# Substitutions in an antibody Fv against ribosomal protein uS11

The target is small ribosomal subunit protein uS11 from Korarchaeum cryptofilum.

Target sequence: MSTERKGKIGVAHIYSSFNDTIVHITDITGAETLARYSGGMFVDADRLEGSPYAALKAAMAAAKEAQRKGITHLIVKVRAPGGIKSRIPGPGATAAIRGLSRSQLTLIRVEDVTPIPHDGCRRPHGRRGRRV

Starting Fv, numbered sequentially along each chain: VH: EVQLVQSGAEVKKPGESLKISCKGSGYDFTNAIYGWVRQMPGKGLEWMGMIVPLSSKIYYSEKFKVQVTISADKSISTAYLQWSSLKASDTAMYYCARTYNIYDRLLPYWGQGTLVTVSS VL: DIVMTQTPLSLSVTPGQPASISCRSSQSLVGSDGLNYLHWYLQKPGQSPQLLIYEAIMRESGVPDRFSGSGSGTDFTLKISRVEAEDVGVYYCMQDLQTPLTFGQGTKVEIK

Co-folded model of the target and the binder:
Amino acid sequence: MSTERKGKIGVAHIYSSFNDTIVHITDITGAETLARYSGGMFVDADRLEGSPYAALKAAMAAAKEAQRKGITHLIVKVRAPGGIKSRIPGPGATAAIRGLSRSQLTLIRVEDVTPIPHDGCRRPHGRRGRRV
Amino acid sequence: EVQLVQSGAEVKKPGESLKISCKGSGYDFTNAIYGWVRQMPGKGLEWMGMIVPLSSKIYYSEKFKVQVTISADKSISTAYLQWSSLKASDTAMYYCARTYNIYDRLLPYWGQGTLVTVSS
Amino acid sequence: DIVMTQTPLSLSVTPGQPASISCRSSQSLVGSDGLNYLHWYLQKPGQSPQLLIYEAIMRESGVPDRFSGSGSGTDFTLKISRVEAEDVGVYYCMQDLQTPLTFGQGTKVEIK
Repeated sequence: MSTERKGKIGVAHIYSSFNDTIVHITDITGAETLARYSGGMFVDADRLEGSPYAALKAAMAAAKEAQRKGITHLIVKVRAPGGIKSRIPGPGATAAIRGLSRSQLTLIRVEDVTPIPHDGCRRPHGRRGRRV
Repeated sequence: EVQLVQSGAEVKKPGESLKISCKGSGYDFTNAIYGWVRQMPGKGLEWMGMIVPLSSKIYYSEKFKVQVTISADKSISTAYLQWSSLKASDTAMYYCARTYNIYDRLLPYWGQGTLVTVSS
Repeated sequence: DIVMTQTPLSLSVTPGQPASISCRSSQSLVGSDGLNYLHWYLQKPGQSPQLLIYEAIMRESGVPDRFSGSGSGTDFTLKISRVEAEDVGVYYCMQDLQTPLTFGQGTKVEIK
């Protein structure tokens, strides 16, 4: 348990598929983008854009930019692209988490926020609160 | 900044008990995993085990599982390594080390080491 | 347990010359994420180990670019392009793919 916190908390949103990994860091509310990078920005060849080293580098770049903007702590939210067959994050998600940790930023926790699609009778917005 | 400060050197006799400490600072103590590494005089590094303070889960190397106890006290940000009955063969340098976070087993941060000398 | 074997165990280098250290694991160190869970440490005389290279090829912050890592699977190499006096010490490879974490035997590097 921390005794004191003096820094600012951001949220790292990791969107990972077989083809690419996106690392998007926002303020605590999610309204302001502080950094956004993809693995594609760090490869010389298209077939390497899904490389775990590309995801690692994208996360490191995002964390460095967020740190320059005053972020000291991150809540990490990992999500897959959605859909029944795509509920598992791509192989870049773990690499991206490792990349975030290679900065001076503290990872408070990692959450799986992948939307869970219901059966064919329910929509993505079929949560009970949304029906009203 | 992350710091790991270990308790001071110990000179002990065979059969005595000992508990050495590793106090973490500059980081949320529960957002990392803490390991112990032995280095016998003139020898290489040997991983002894690790503790996840958040869950209290402990992992031991089989070599050390019955020889030492690993523990932590979250309220004072401290990890411990202890022996109930020291042997001369326990003479070594003992390092604590911690991970970047609870999702990683890589050890980037190391304490200064605690030299334990056990002689009759 | 994954056995890590380093060669050579000792290396004497003229200042400014290159050095190369090999590490072989008893099984593949490629994780499910495609990264190599192989890391390199330097222990300078009288000091704690310090991380140099992680995931086989990634240089830790503050480590000079004369240090480079390569390899994949079971065979890995640490290279020092131009050895300096401050590079003296014992180099260890380490794997964290699975517990127990295991180190190589160490390679002592000294200046002629």

Every structure and binding verdict here comes from computation, and none from experiment.

## Round 1

Q: How does the starting design respond to heavy L106Q in CDR-H3 with light D33L in CDR-L1?

A: It falls far behind in the prediction, so the unchanged start is the current lead. Heavy Leu106 grazes target Arg98 and Arg102, while light Asp33 rests against target Thr94. The variant cannot be placed reliably on the target, and neither substitution can be blamed alone.

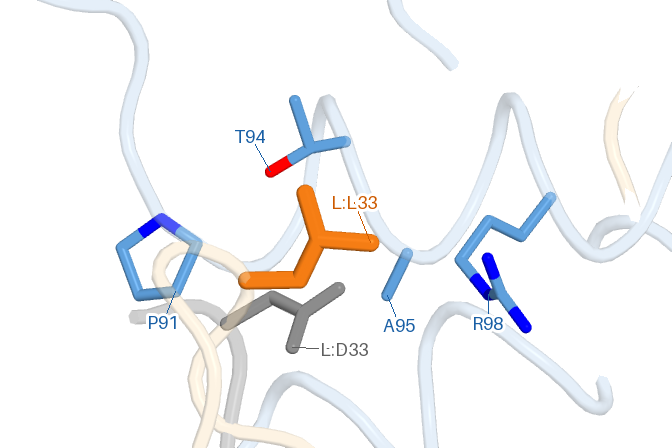
Light D33L, with the old side chain gray, the new one orange, and target Pro91, Thr94, Ala95 and Arg98 blue. Throughout, dashed lines are the polar contacts of just the one model drawn; the discussion ignores those that don't recur across predictions.

## Round 2

Q: What does light A56V in CDR-L2 do?

A: The calculation strongly disfavors it. Light Ala56 only brushes target Tyr53, and the valine variant yields no trustworthy arrangement. A branched side chain may crowd a spot where several light-chain residues meet that tyrosine.

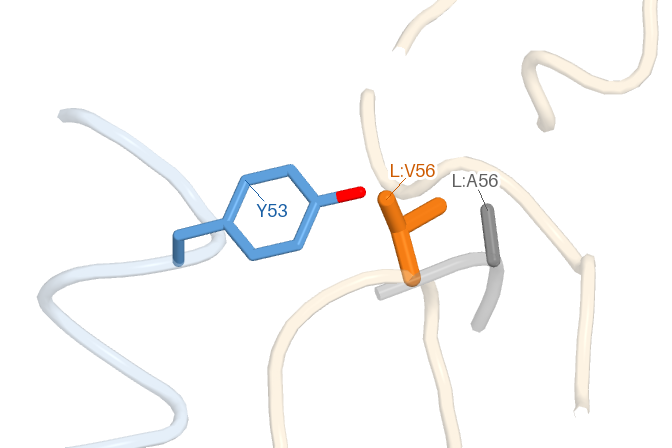
Light A56V beside target Tyr53.

## Round 3

Q: How does heavy Y100R in CDR-H3 fare?

A: It comes out behind in the prediction. Like the tyrosine, the arginine lies against target Ser101 and Arg102, and it adds a hydrogen bond to the latter's backbone. However, light Glu55 and Asp96 lose their salt bridges to target Arg98. Extra positive charge may suit this arginine-bearing helix poorly.

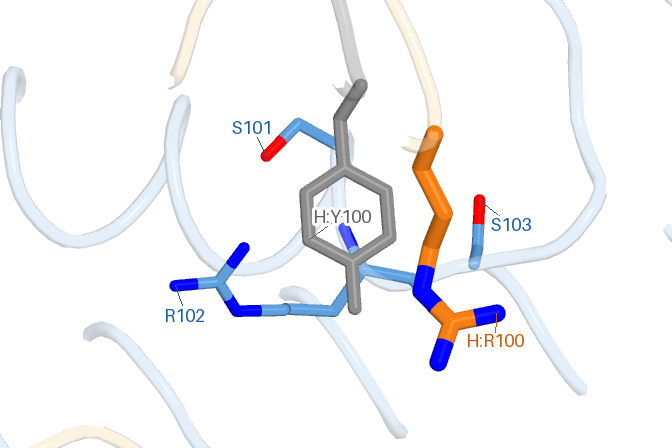
Heavy Y100R with target Ser101, Arg102 and Ser103.

## Round 4

Q: What follows from light L35S in CDR-L1 plus light D96E in CDR-L3?

A: The pair is predicted to be highly deleterious. Light Leu35 nestles among target Pro52, Tyr53 and Ala95, and light Asp96 forms a salt bridge with target Arg98. Serine offers less nonpolar surface and glutamate moves the charge outward. Either could matter, but no dependable model of the complex emerges.

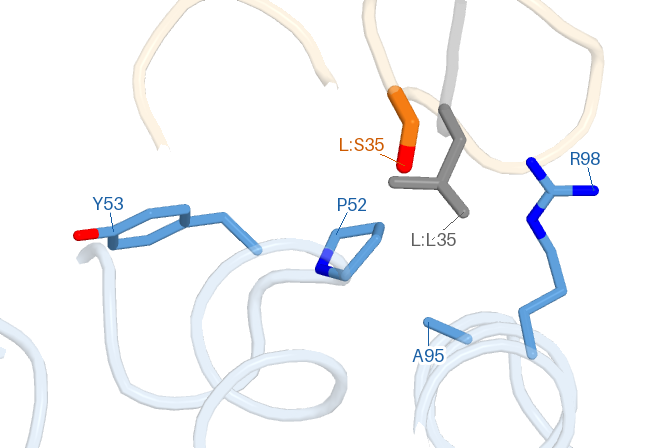
Light L35S with target Pro52, Tyr53, Ala95 and Arg98.

## Round 5

Q: What is the effect of heavy I102W in CDR-H3?

A: It comes out ahead in the prediction and becomes the current lead. Isoleucine has no consistent target contact, whereas tryptophan presses against target Leu107 and hydrogen-bonds to its backbone. The indole's reach and NH donor plausibly explain the gain. Elsewhere, light Asn36 gains a hydrogen bond to target Tyr53, and heavy Tyr103 loses its packing against target Val110.

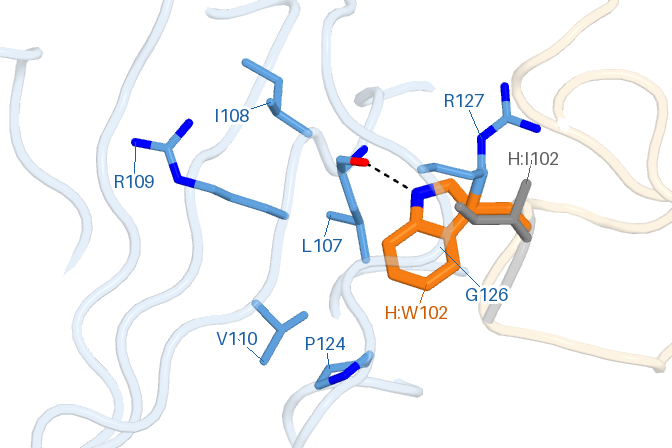
Heavy I102W near target Leu107, Ile108, Arg109 and Val110, with the old binder overlaid on the new pose.

## Round 6

Q: Where does heavy D28E in CDR-H1 leave the design?

A: It is predicted to be neutral and is not kept. Aspartate has no lasting contact, while the longer glutamate hydrogen-bonds to target His73. Heavy Tyr103 and Arg105 also reach target Val132, but heavy Arg105 approaches target Arg131, and repulsion may offset these gains.

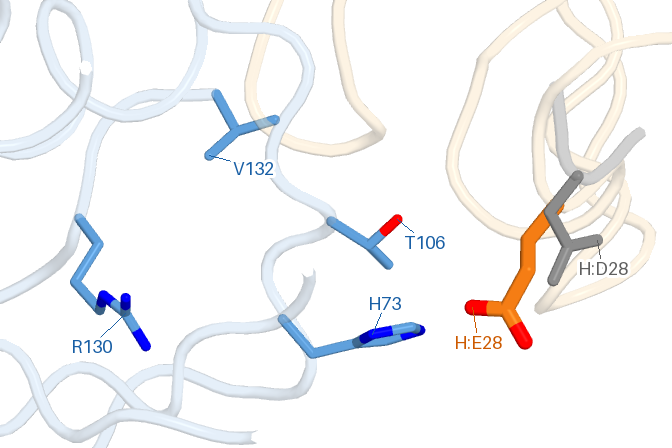
Heavy D28E with target His73, Thr106, Arg130 and Val132.

## Round 7

Q: What happens with heavy G26Y in CDR-H1?

A: The calculation finds little difference, so glycine stays. Neither residue engages the target steadily. Heavy Asn101 gains hydrogen bonds to the backbone of target Ser101 and Leu107, while light Asn36 loses its bond to target Tyr53.

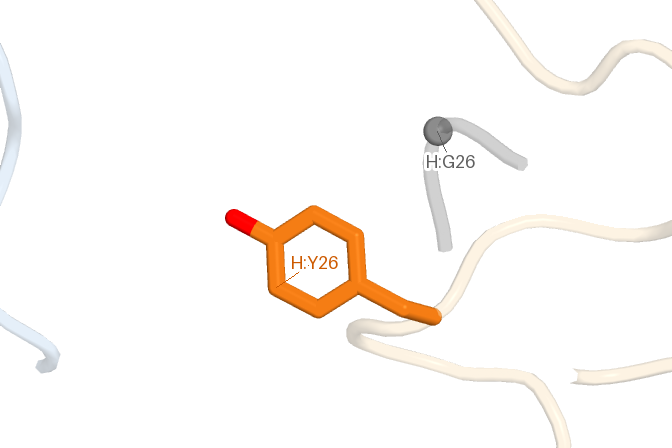
Heavy G26Y, with the old binder overlaid on the new pose and no target residue near enough to draw.

## Round 8

Q: How do light Y37Q in CDR-L1 and light I57N in CDR-L2 perform together?

A: They land far behind the current lead in the prediction. Light Tyr37 leans on target Arg98, and light Ile57 on target Tyr53. The variant has no credible placement. Losing nonpolar cover for target Tyr53 is one possible cause, though the two effects cannot be separated.

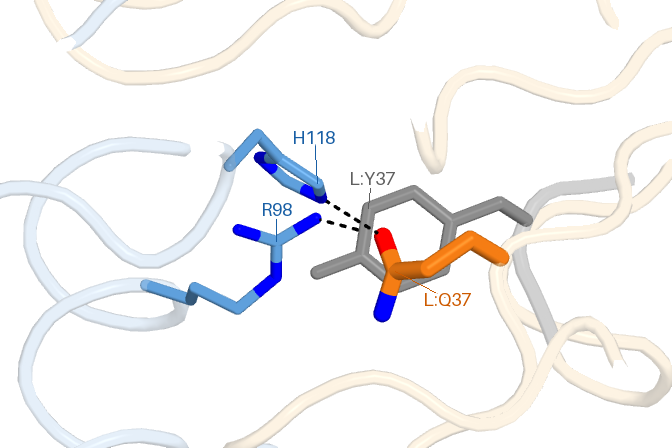
Light Y37Q with target Arg98 and His118.

## Round 9

Q: What does heavy N101S in CDR-H3 do?

A: The calculation favors it, and it joins the current lead. Asparagine hydrogen-bonds to the backbone of target Leu105 and sits against target Leu107, whereas serine merely skims target Ser101 and Leu107. These contacts do not explain the gain. Perhaps a smaller residue lets the loop settle around heavy Trp102.

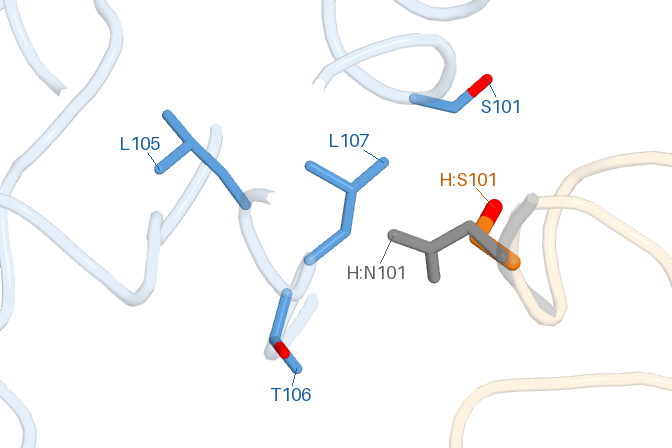
Heavy N101S with target Ser101, Leu105, Thr106 and Leu107.

## Round 10

Q: What comes of light G34Y with light Y37A, both in CDR-L1?

A: The pair comes out about level in the prediction and is set aside. Light Gly34 grazes target Pro52 and Tyr53, while its replacement lies against target Pro52 and Pro91. Light Ala37 gives up the contact with target Arg98, which also loses its salt bridge to light Glu55. Gains and losses may cancel.

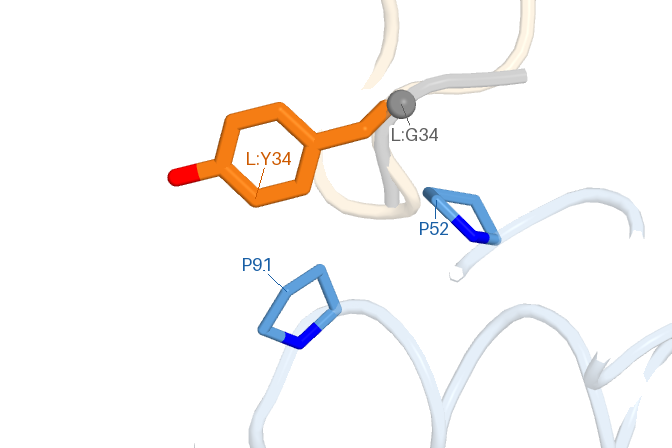
Light G34Y with target Pro52 and Pro91.

## Round 11

Q: How do light N36S and light Y37H, both in CDR-L1, fare?

A: Together they are predicted to be slightly beneficial, and both are kept. Light Ser36 retains the backbone hydrogen bond to target Tyr53 but lacks asparagine's side-chain bond. Histidine, like tyrosine, sets a ring against target Arg98, which trades a salt bridge with light Glu55 for one with light Asp33. That exchange may help, but neither substitution earns individual credit.

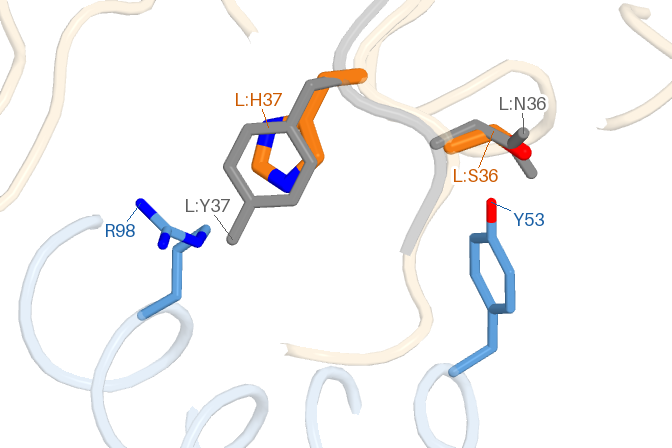
Light N36S and Y37H with target Tyr53 and Arg98.

## Round 12

Q: What is the effect of heavy Y100A with heavy W102I in CDR-H3?

A: The pair is disfavored by the calculation. Heavy Tyr100 rests on target Arg102, which alanine scarcely reaches. Isoleucine forfeits the tryptophan's packing and hydrogen bond at target Leu107. This agrees with round 5, though the alanine's share is unknown.

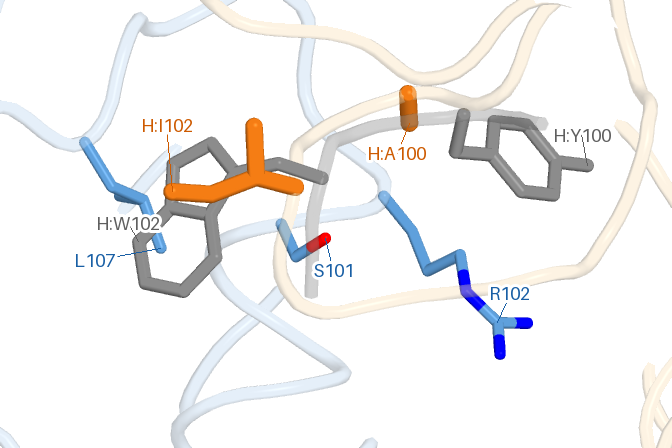
Heavy Y100A and W102I with target Ser101, Arg102 and Leu107.

## Round 13

Q: What happens when heavy W102V in CDR-H3 accompanies light I57L in CDR-L2?

A: The variant probably comes out behind in the prediction, and the current lead stands. Valine loses the tryptophan's hold on target Leu107. Light Leu57 still meets target Tyr53, adding contact with target Glu49 and a backbone hydrogen bond to target Arg47. The missing indole seems the likelier cost, but it is not isolated here.

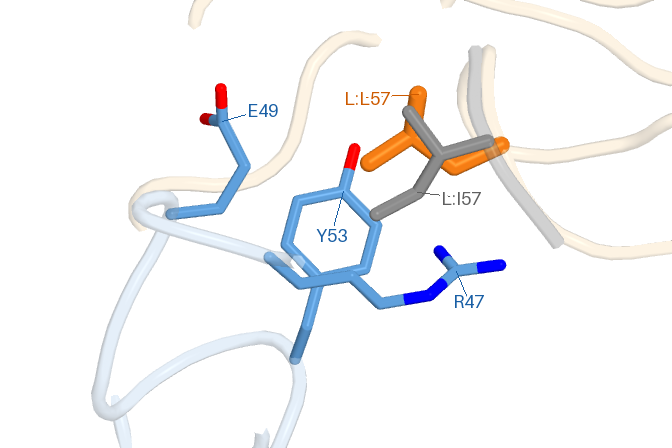
Light I57L with target Arg47, Glu49 and Tyr53.

## Round 14

Q: How does heavy Y103M in CDR-H3 compare with the current lead?

A: It is predicted to be deleterious. Methionine keeps the contact with target Ile97 and the backbone hydrogen bond to target Arg98, but its packing shifts from that arginine to target Leu107. Heavy Trp102 loses its own contacts with that leucine, suggesting that the flexible methionine intrudes on its neighbor's site.

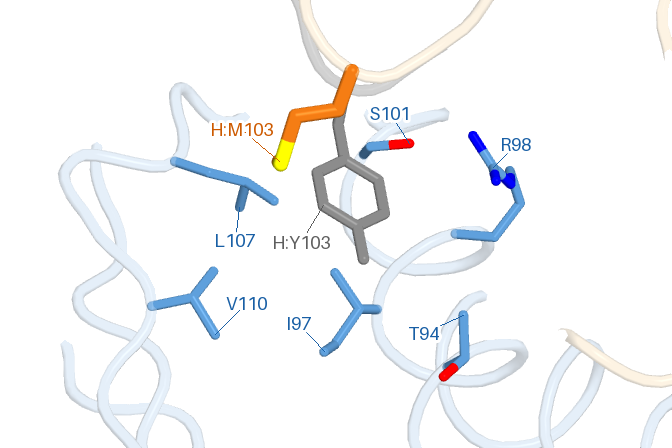
Heavy Y103M with target Ile97, Arg98, Ser101, Leu107 and Val110.

## Round 15

Q: What follows from heavy T99S in CDR-H3 plus light L97V in CDR-L3?

A: The calculation slightly favors the pair, and both carry forward. Neither position touches the target consistently, before or after. Heavy Leu106 now settles against target Arg102, so the benefit may come indirectly through loop shape.

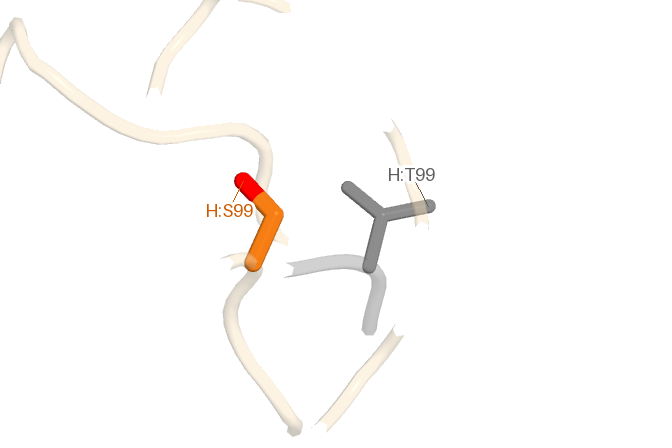
Heavy T99S, with no target residue near enough to draw.

## Round 16

Q: What does heavy D28T in CDR-H1 do?

A: It is predicted to be neutral and is not adopted. Threonine brushes target Thr106, where aspartate has no steady partner. Heavy Tyr27 gains contact with target Gln104. Heavy Asp104 takes over from heavy Leu106 in packing against target Arg102, but loses its hydrogen bond to target Ser101. These shifts appear to balance.

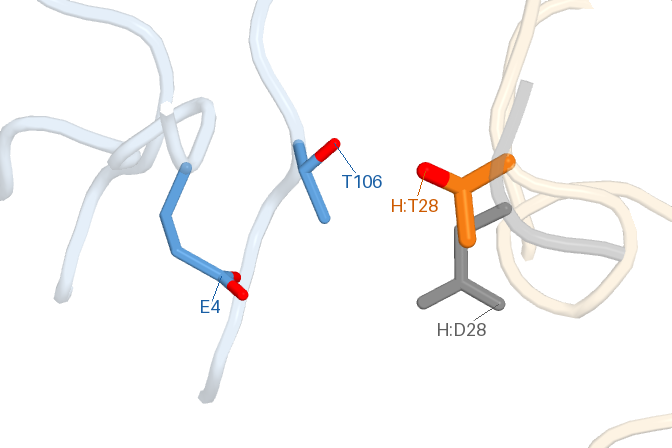
Heavy D28T with target Glu4 and Thr106.

## The final design

The best design comes from round 15 and carries heavy T99S, N101S and I102W with light N36S, Y37H and L97V. It comes out far ahead of the start in the prediction, with moderate confidence in its modelled interface.

Final sequence: VH: EVQLVQSGAEVKKPGESLKISCKGSGYDFTNAIYGWVRQMPGKGLEWMGMIVPLSSKIYYSEKFKVQVTISADKSISTAYLQWSSLKASDTAMYYCARSYSWYDRLLPYWGQGTLVTVSS VL: DIVMTQTPLSLSVTPGQPASISCRSSQSLVGSDGLSHLHWYLQKPGQSPQLLIYEAIMRESGVPDRFSGSGSGTDFTLKISRVEAEDVGVYYCMQDVQTPLTFGQGTKVEIK

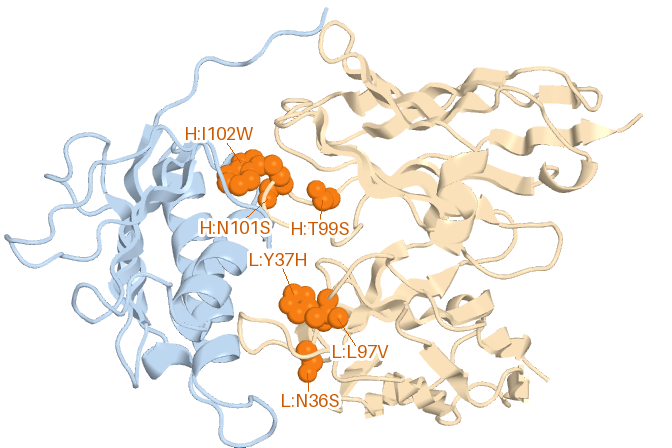
The final complex, with the target pale blue, the binder pale orange and side chains that differ from the start as orange spheres.

## What this target wants from a binder

In CDR-H3, the predictions favor heavy Trp102, whose large ring covers target Leu107 and Val110 and hydrogen-bonds to the leucine's backbone. Beside it they prefer a small heavy Ser101 and aromatic heavy Tyr100 and Tyr103, which lie along the target helix.

That helix's arginines are met by acids in the favored model: light Asp33 pairs with target Arg98, while heavy Asp104 and light Glu55 pair with target Arg102. Around target Tyr53, the predictions favor a small light Ala56 and appear to prefer nonpolar light Leu35 and Ile57, although those two are changed only in paired substitutions. Light Met58 completes this patch but is untested.

The calculations argue against arginine at heavy 100, branched aliphatic residues at heavy 102, methionine at heavy 103 and valine at light 56. Less certainly, they discourage polar residues at light 35 and 57 and removing the acid at light 33. The substitutions tried at heavy 26 and 28 bring no predicted gain.